A proline at the start of a helix lies at the centre of this site on transcription-repair-coupling factor, surrounded by hydrophobic side chains and polar amides. The binder is an antibody Fv.

Target sequence: MYKRIASVADNEELDELKVELIDRFGLLPDAAKHLLAVSQMKLRGRALKVKKVEAHDKGGYIEFYPDADINPAFLVNLLQAQPTKFAMEGPTKFKFMEALTDRRQRLSYLNNMLDEFEANRLPNS

Starting design: VH: QVQLVQSGAEVKKPGASVKVSCKASGYTFTVYVDSWVRQAPGQGLEWMGWIFPSFGSINYAQKLQGRVTMTTDTSTSTAYMELRSLRSDDTAVYYCARLVQKDGRLQTLWGRGTLVTVSS VL: DIQMTQSPSSVSASVGDRVTITCRASQGVSPYLAWYQQKPGKAPKLLIYAVNTLQSGVPSRFSGSGSGTDFTLTISSLQPEDFATYYCQQTYGRPWTFGGGTKVEIK

Modelled complex:
């Protein structure tokens, strides 16, 4: 079960697996729910050209591949408005400083960050 | 003190090329975005393009596509803008604008401009 | 391209007057709207970014407002040093574009 969750390649496969697991087992254990949520976050990150994510109790970073299509103006505005919360470390690491002592807090924070990046991609035209 | 120094004024004939440089002097800092803006005499500002090296993004104004090349040399902290196949309506002051980080704080620095005159 | 239409193209006003400049985008650009000031012979200077956020060091008499396609720069009490041309800029879509400018002249 857990190997299948970690091996999911796309959103359709993840959705199918969620339905199968609920249909077969009913209520999922907290560990399985957490792993599904981490897998979903990884798939979202892949679509945004995220190379690596690290989070710990005082913050972390999101590292992008060079071809990510995040609007530069979003990053500029965010970094100028909140210099104690965010920084760039080198050309591709977006750092955040936040107290994240709980794994659910870390995952929630990361998903909120991905929501912001998704909303602020460069438009196609 | 961080200062942006642009290359000097140039006079060119139609069909030639020009390459304008923009260098920080004082000390090295991280550059996040380089933009180029031009202004024809008595006219408004015209955005030419930007480079966002962190994300491998280069974007040029549609009307300049194919004639402009922008580069950033991070080792020398120098931005370059090359405009080819010059026409008389390319006569303008060319500004560089660089988003930099100094002492943990972002700021945009502007060059003083480079006059490029295209005349036969 | 996203067209940015500024009005008025010029305004003549006295010291102490409230001056309002408008900017209309051909499509929604919020919050990716900035305002610049340019004095003769000088490079442009950023006043406001993200519609309504004042750049560090810019006097509080300047303010920005608006959303979607309609935006406004306001100078609450015009000062002699505010004689300049003002430009809006959208940074939402490629290519980034400027408005045509508004020249503010002091009587």
């Amino acid at each position: 079960m857990y190997k299948r969750i970690a091996s999911v390649a796309d959103n359709e496969e993840l959705d199918e697996l969620k339905v199968e697991l609920i249909d077969r087992f009913g209520l999922l254990p907290d560990a399985a729910k957490h792993l599904l949520a981490v897998s979903q976050m990884k798939l979202r990150g892949r679509a945004l050209k995220v190379k690596k994510v690290e989070a710990h109790d005082k913050g972390g970073y999101i590292e992008f591949y060079p071809d990510a299509d995040i609007n530069p103006a979003f990053l500029v505005n965010l970094l100028q408005a909140q210099p104690t919360k965010f920084a760039m470390e080198g050309p591709t690491k977006f750092k955040f400083m936040e107290a994240l002592t709980d794994r659910r807090q870390r995952l929630s924070y990361l998903n909120n960050m991905l929501d912001e990046f998704e909303a602020n991609r460069l438009p196609n035209s | 003190q961080v200062q942006l120094v642009q290359s000097g004024a140039e006079v060119k004939k139609p069909g030639a090329s020009v390459k304008v440089s923009c260098k920080a002097s004082g000390y090295t800092f991280t550059v996040y975005v380089d933009s180029w803006v031009r202004q024809a005499p008595g006219q408004g500002l015209e955005w030419m393009g930007w480079i966002f090296p962190s994300f491998g993004s280069i974007n040029y104004a549609q009307k300049l596509q194919g004639r402009v090349t922008m580069t950033t040399d991070t080792s020398t902290s120098t931005a370059y803008m090359e405009l080819r196949s010059l026409r008389s309506d390319d006569t303008a002051v060319y500004y560089c604008a660089r988003l930099v980080q100094k002492d943990g704080r972002l700021q945009t620095l502007w060059g003083r401009g480079t006059l490029v005159t295209v005349s036969s | 391209d996203i067209q940015m239409t500024q009005s008025p193209s010029s305004v003549s006003a006295s010291v102490g007057d409230r001056v309002t400049i408008t900017c209309r985008a051909s499509q929604g650009v919020s919050p990716y709207l900035a305002w610049y000031q340019q004095k003769p012979g000088k490079a442009p200077k950023l006043l406001i970014y993200a519609v309504n956020t004042l750049q560090s060091g810019v006097p509080s008499r300047f303010s920005g407002s608006g959303s979607g396609t309609d935006f406004t720069l306001t100078i609450s009490s015009l000062q002699p040093e505010d004689f300049a041309t003002y430009y809006c800029q959208q940074t939402y879509g490629r290519p980034w574009t400027f408005g045509g400018g508004t020249k503010v002249e002091i009587k």

All structures and binding effects here are computed estimates awaiting experimental confirmation. Binder residues are marked HC (heavy chain) or LC (light chain), and unmarked residues belong to the target. Numbering is sequential along each chain and follows no antibody scheme. Each variant is compared with its parent, the best design so far.

## Variant 1

In HC Leu106His + LC Trp96Ile, the original leucine rests on Leu79, while the tryptophan grazes Asn71 and Ala73. If these replacements are made, the binder is predicted to bind far worse. No reliable complex emerges, so contacts cannot explain the loss, although polar histidine may be a poor partner for Leu79.

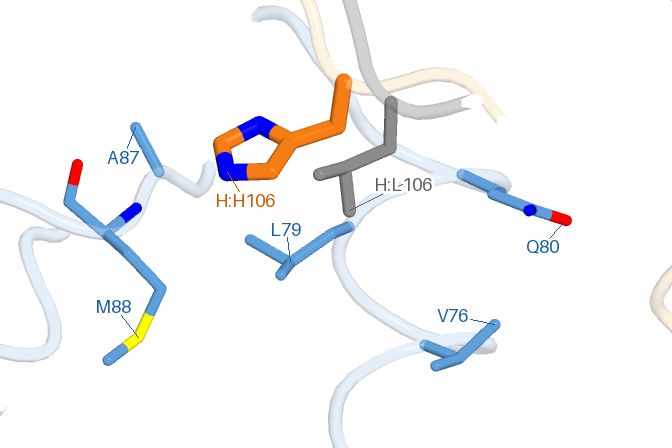
HC Leu106His near Val76, Leu79 and Gln80, with the old side chain gray, the new one orange and target residues blue. The close-ups each come from a single predicted structure, whose polar contacts are dashed; a bond that most other predictions lack is treated as absent in the text.

## Variant 2

HC Trp50Tyr + HC Ser54Thr alters a tryptophan covering Leu122 and the central proline, Pro72, and a serine hydrogen-bonded to the Pro91 backbone. The modelled complex is about as tight as the parent's. Tyrosine keeps only Pro72, and threonine preserves the bond, suggesting that a smaller ring and a different hydroxyl side chain suffice.

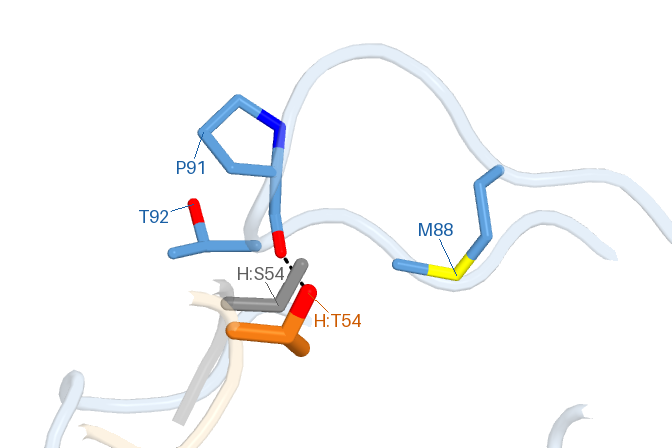
HC Ser54Thr beside Met88, Pro91 and Thr92.

## Variant 3

LC Tyr32Phe + LC Val51Ala changes a tyrosine that touches Asn71, Ala73 and Phe74 and hydrogen-bonds to Asn120, and a valine without lasting contact. The computed effect on binding is roughly neutral. Phenylalanine retains Ala73 and Phe74, and alanine stays disengaged, so the hydroxyl appears dispensable here.

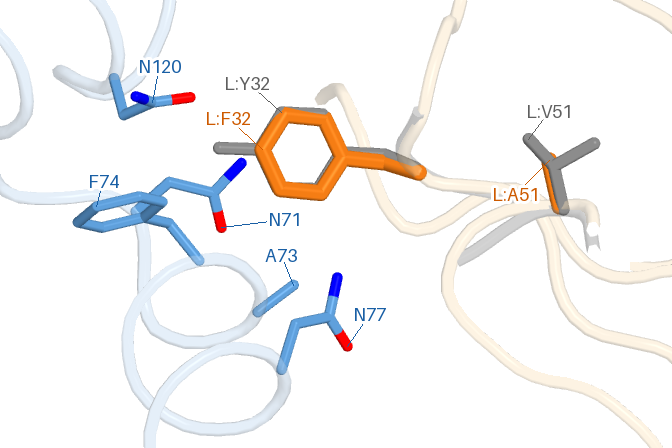
LC Tyr32Phe + LC Val51Ala with Asn71, Ala73, Phe74 and Asn120.

## Variant 4

The parent is still the starting design, in which HC Gly56 forms a backbone hydrogen bond with Pro66 and HC Leu99 touches Val76. HC Gly56Arg + HC Leu99Phe deserves attention because it greatly improves predicted binding, and it becomes the parent.

Arginine lies against Pro66 without that bond, while phenylalanine spans Val76, Leu79 and Gln80. Elsewhere, HC Val33 gains Pro72 and HC Phe52 gains Ile70. The larger ring plausibly covers more of the hydrophobic helix face, but this pair alone cannot assign credit.

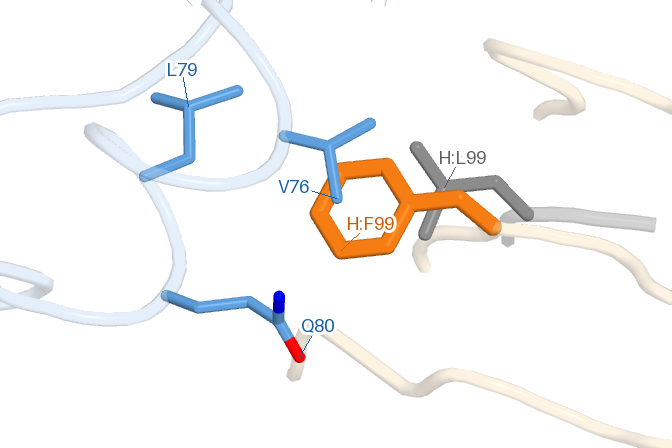
HC Leu99Phe beside Val76, Leu79 and Gln80.

## Variant 5

HC Arg56Gly + HC Leu106Ala removes the arginine on Pro66 and shortens the leucine on Leu79. With both in place, binding is expected to stay about level with the parent, which is retained. Glycine skims Pro66, alanine still reaches Leu79, and HC Tyr32 and HC Gln101 gain hydrogen bonds to the target backbone. This points to HC Phe99 as the source of the earlier gain, although the new bonds could mask a loss.

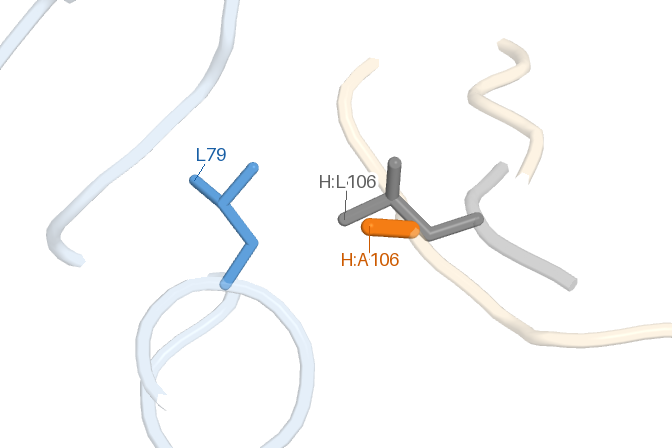
HC Leu106Ala beside Leu79.

## Variant 6

LC Tyr49Ser + LC Gly93Ser replaces a framework tyrosine that lies on Asn77 and Gln80 and bonds to the Ala81 backbone, and a glycine grazing Pro123. If both are made, the binder is predicted to bind worse. LC Ser49 hydrogen-bonds to Gln80 and LC Ser93 meets Pro123, but these contacts probably cannot make up for the ring's broad coverage.

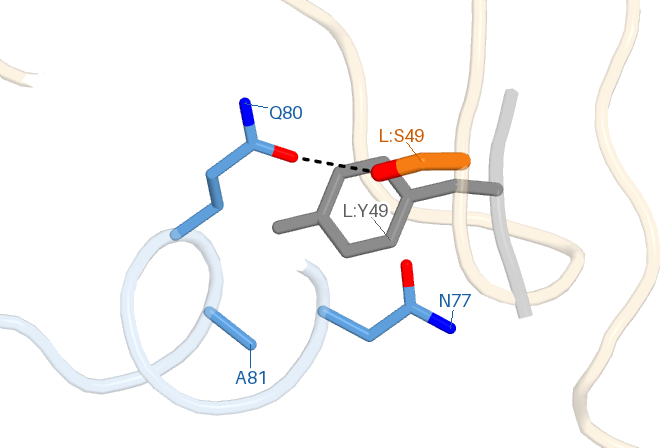
LC Tyr49Ser beside Asn77, Gln80 and Ala81.

## Variant 7

In HC Gln101Asn + LC Arg94Gln, the original glutamine brushes Met88, while the arginine contacts Leu122 and bonds to the Pro123 backbone. The complex is predicted to be about as tight as the parent's. Asparagine touches Ala87 and bonds to the Pro83 and Phe86 backbones, while LC Gln94 grazes Ala73. The binder docks differently, so this says little about tolerance in the parent's orientation.

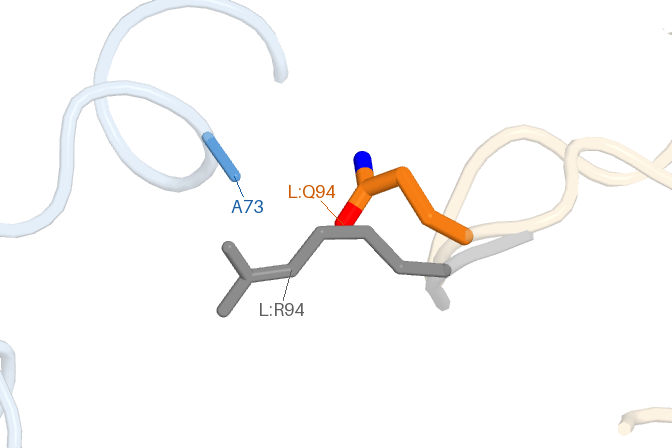
LC Arg94Gln near Ala73, with the parent superimposed on the new pose.

## Variant 8

LC Thr91Trp + LC Arg94Ser changes a threonine whose backbone bonds to Asn71, and the same arginine at Leu122 and Pro123. The computed effect on binding is strongly detrimental. The binder shifts, tryptophan lands on Gln80, serine holds no contact, and HC Phe99 leaves Val76. Added bulk, loss of the arginine anchor, or both may displace the Fv.

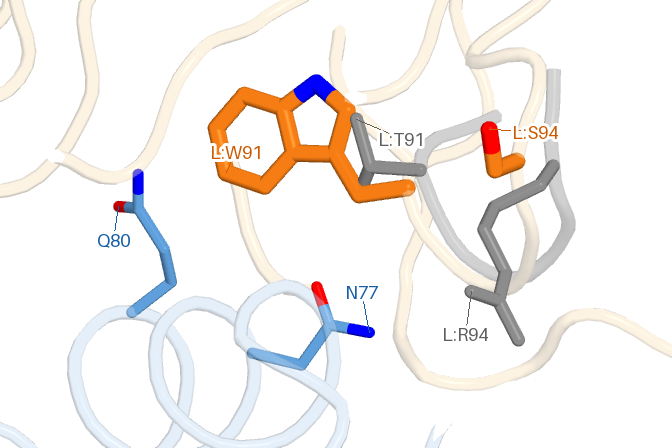
LC Thr91Trp + LC Arg94Ser with Asn77 and Gln80, the parent superimposed on the new pose.

## Variant 9

HC Gln101Leu + LC Tyr32Phe alters the glutamine near Met88 and the tyrosine on Asn71, Ala73, Phe74 and Asn120. The pair deserves attention because it impairs predicted binding. Leucine takes up Leu79, which HC Leu106 gives up, and HC Tyr32 loses Met88. Phenylalanine touches Asn120 without bonding. Since LC Tyr32Phe is tolerated in variant 3, on an earlier parent, rearrangement around the new leucine is the likelier cause.

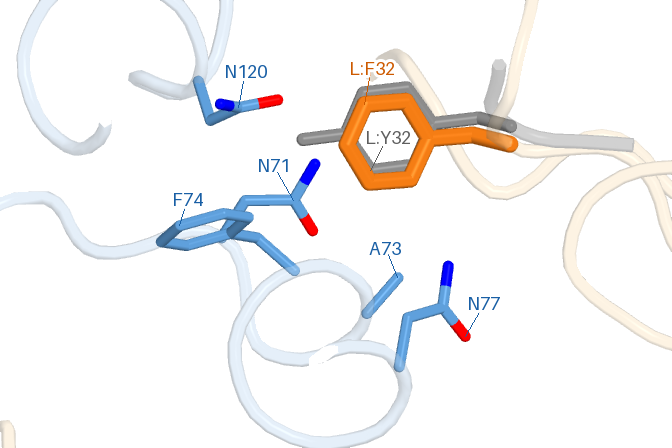
LC Tyr32Phe beside Asn71, Ala73, Phe74 and Asn120.

## Variant 10

HC Phe55Leu + LC Tyr49Gly removes two rings, one nestled among Phe64, Pro66, Ala68, Ile70 and Thr92, the other at Asn77, Gln80 and Ala81. With both replaced, binding is expected to decrease relative to the parent. Leucine makes only glancing contacts and glycine no lasting ones, so lost aromatic surface at either position could be responsible.

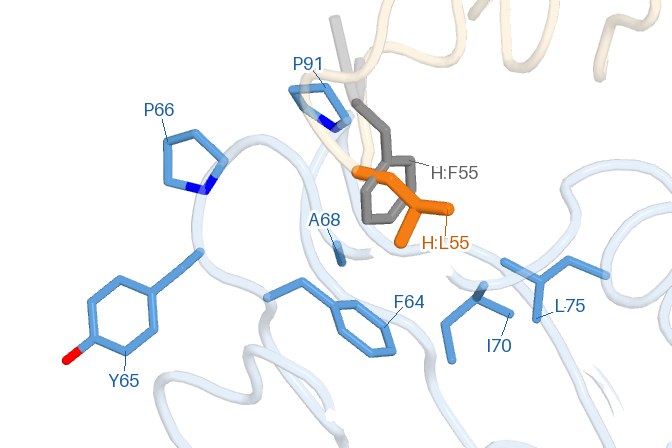
HC Phe55Leu among Phe64, Pro66, Ala68 and Ile70.

## Variant 11

HC Trp50Pro + HC Ser54Asp revisits the tryptophan on Pro72 and Leu122 and the serine bonded to Pro91. If these replacements are made, the binder is predicted to bind worse. Proline does not engage the target, and aspartate touches Pro91 without bonding. Comparison with variant 2 suggests that the ring, the hydroxyl or both matter.

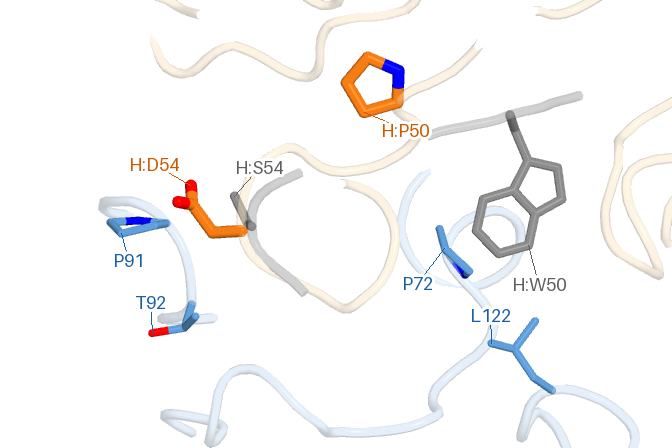
HC Trp50Pro + HC Ser54Asp with Pro72, Pro91 and Leu122.

## Variant 12

HC Phe52Met + LC Ala50Val changes a ring touching Ile70, Pro72 and Leu75, and an alanine just reaching Asn77. The modelled complex is about as tight as the parent's. Methionine keeps only Pro72, while valine settles against Asn77 and HC Tyr32 gains Gly90 and Pro91. The gains may offset the losses.

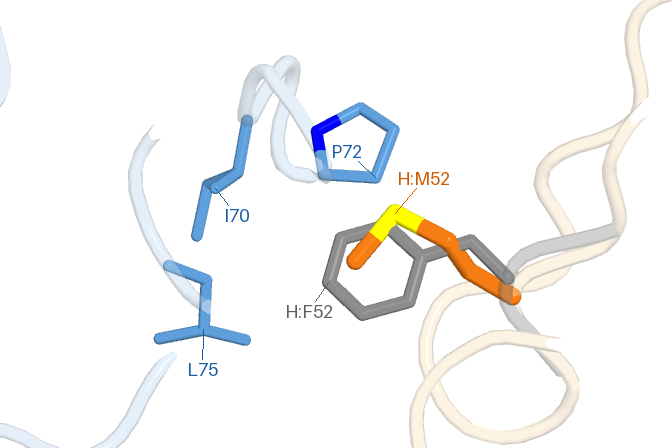
HC Phe52Met beside Ile70, Pro72 and Leu75.

## Variant 13

LC Gln55Asn + LC Arg94Leu shortens a glutamine grazing Gln80 and replaces the arginine at Leu122 and Pro123. The computed effect on binding is detrimental. Asparagine still grazes Gln80, whereas leucine scarcely reaches Leu122 and loses the Pro123 bond. Removing arginine seems the likelier cause, perhaps because the compensating bonds of variant 7 are absent.

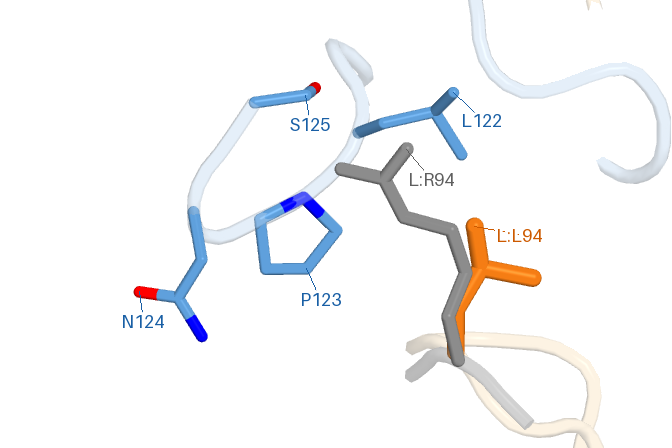
LC Arg94Leu beside Leu122 and Pro123.

## Variant 14

HC Val33Thr + LC Tyr49His alters the valine on Pro72 and the tyrosine at Asn77, Gln80 and Ala81. The pair merits a look because it sharply weakens predicted binding. Threonine nearly loses Pro72, and histidine keeps Asn77 and Gln80 but drops the Ala81 bond. HC Phe52 and HC Phe55 both leave Ile70. A polar group beside the nonpolar proline and a shorter ring may each contribute.

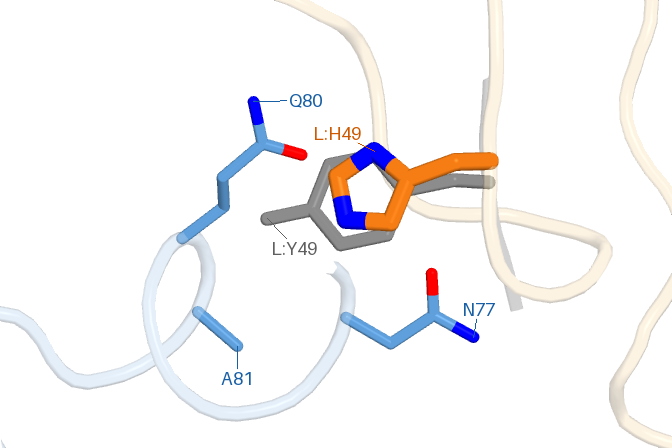
LC Tyr49His beside Asn77, Gln80 and Ala81.

## Variant 15

HC Val31Ile + HC Tyr32Ser changes a valine without stable contact and a tyrosine resting on Met88. With both in place, binding is expected to increase relative to the parent, still variant 4, and the pair is kept. Isoleucine reaches Met88 and Pro91, serine is disengaged, and HC Thr30 now lies along Met88, Glu89 and Gly90, although LC contacts with Asn71 are lost. Redistributing bulk probably lets this loop approach the target strand.

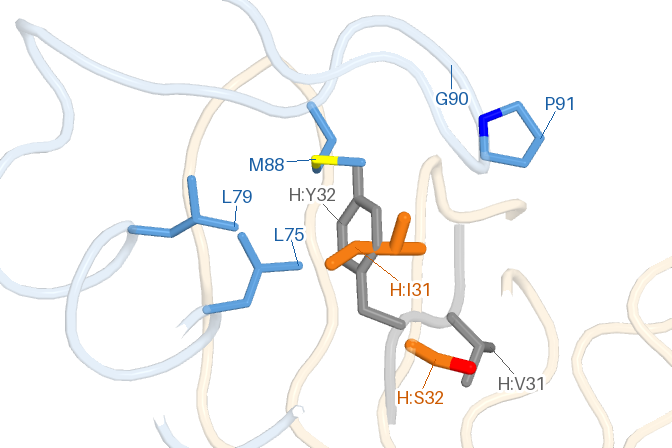
HC Val31Ile + HC Tyr32Ser with Met88, Gly90 and Pro91.

## What the target wants

Variant 15 is the best design overall, with far better predicted binding than the start and a confidently modelled interface. It carries HC Val31Ile + HC Tyr32Ser + HC Gly56Arg + HC Leu99Phe.

Final design: VH: QVQLVQSGAEVKKPGASVKVSCKASGYTFTISVDSWVRQAPGQGLEWMGWIFPSFRSINYAQKLQGRVTMTTDTSTSTAYMELRSLRSDDTAVYYCARFVQKDGRLQTLWGRGTLVTVSS VL: DIQMTQSPSSVSASVGDRVTITCRASQGVSPYLAWYQQKPGKAPKLLIYAVNTLQSGVPSRFSGSGSGTDFTLTISSLQPEDFATYYCQQTYGRPWTFGGGTKVEIK

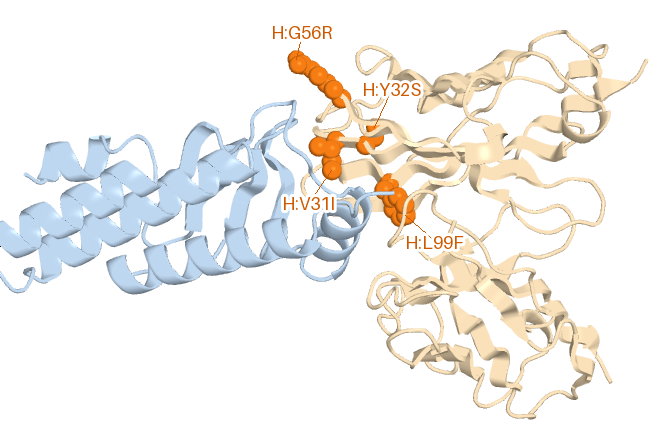
The final complex, with the target pale blue, the binder pale orange and side chains that differ from the start as orange spheres.

The predictions favor hydrophobic cover of the helix face from Pro72 to Leu79: phenylalanine at HC 99, valine at HC 33 and an aromatic ring at HC 50. Nonpolar alternatives appear acceptable at HC 52 and HC 106, and arginine seems optional at HC 56. Beside the helix, they favor HC Phe55 against Phe64, HC Ile31 paired with HC Ser32 near Met88, and a hydroxyl at HC 54 for the Pro91 backbone.

On the light chain, they favor a ring at LC 32 and two residues that combine packing with hydrogen bonds to the target backbone, LC Tyr49 and LC Arg94. All three variants that replace LC Tyr49 fare worse.

The predictions discourage stripping rings from HC 50 or HC 55, adding polarity at HC 33 or HC 106, and placing leucine at HC 101 or tryptophan at LC 91. Because every replacement is tested in a pair, these single-position preferences remain inferences.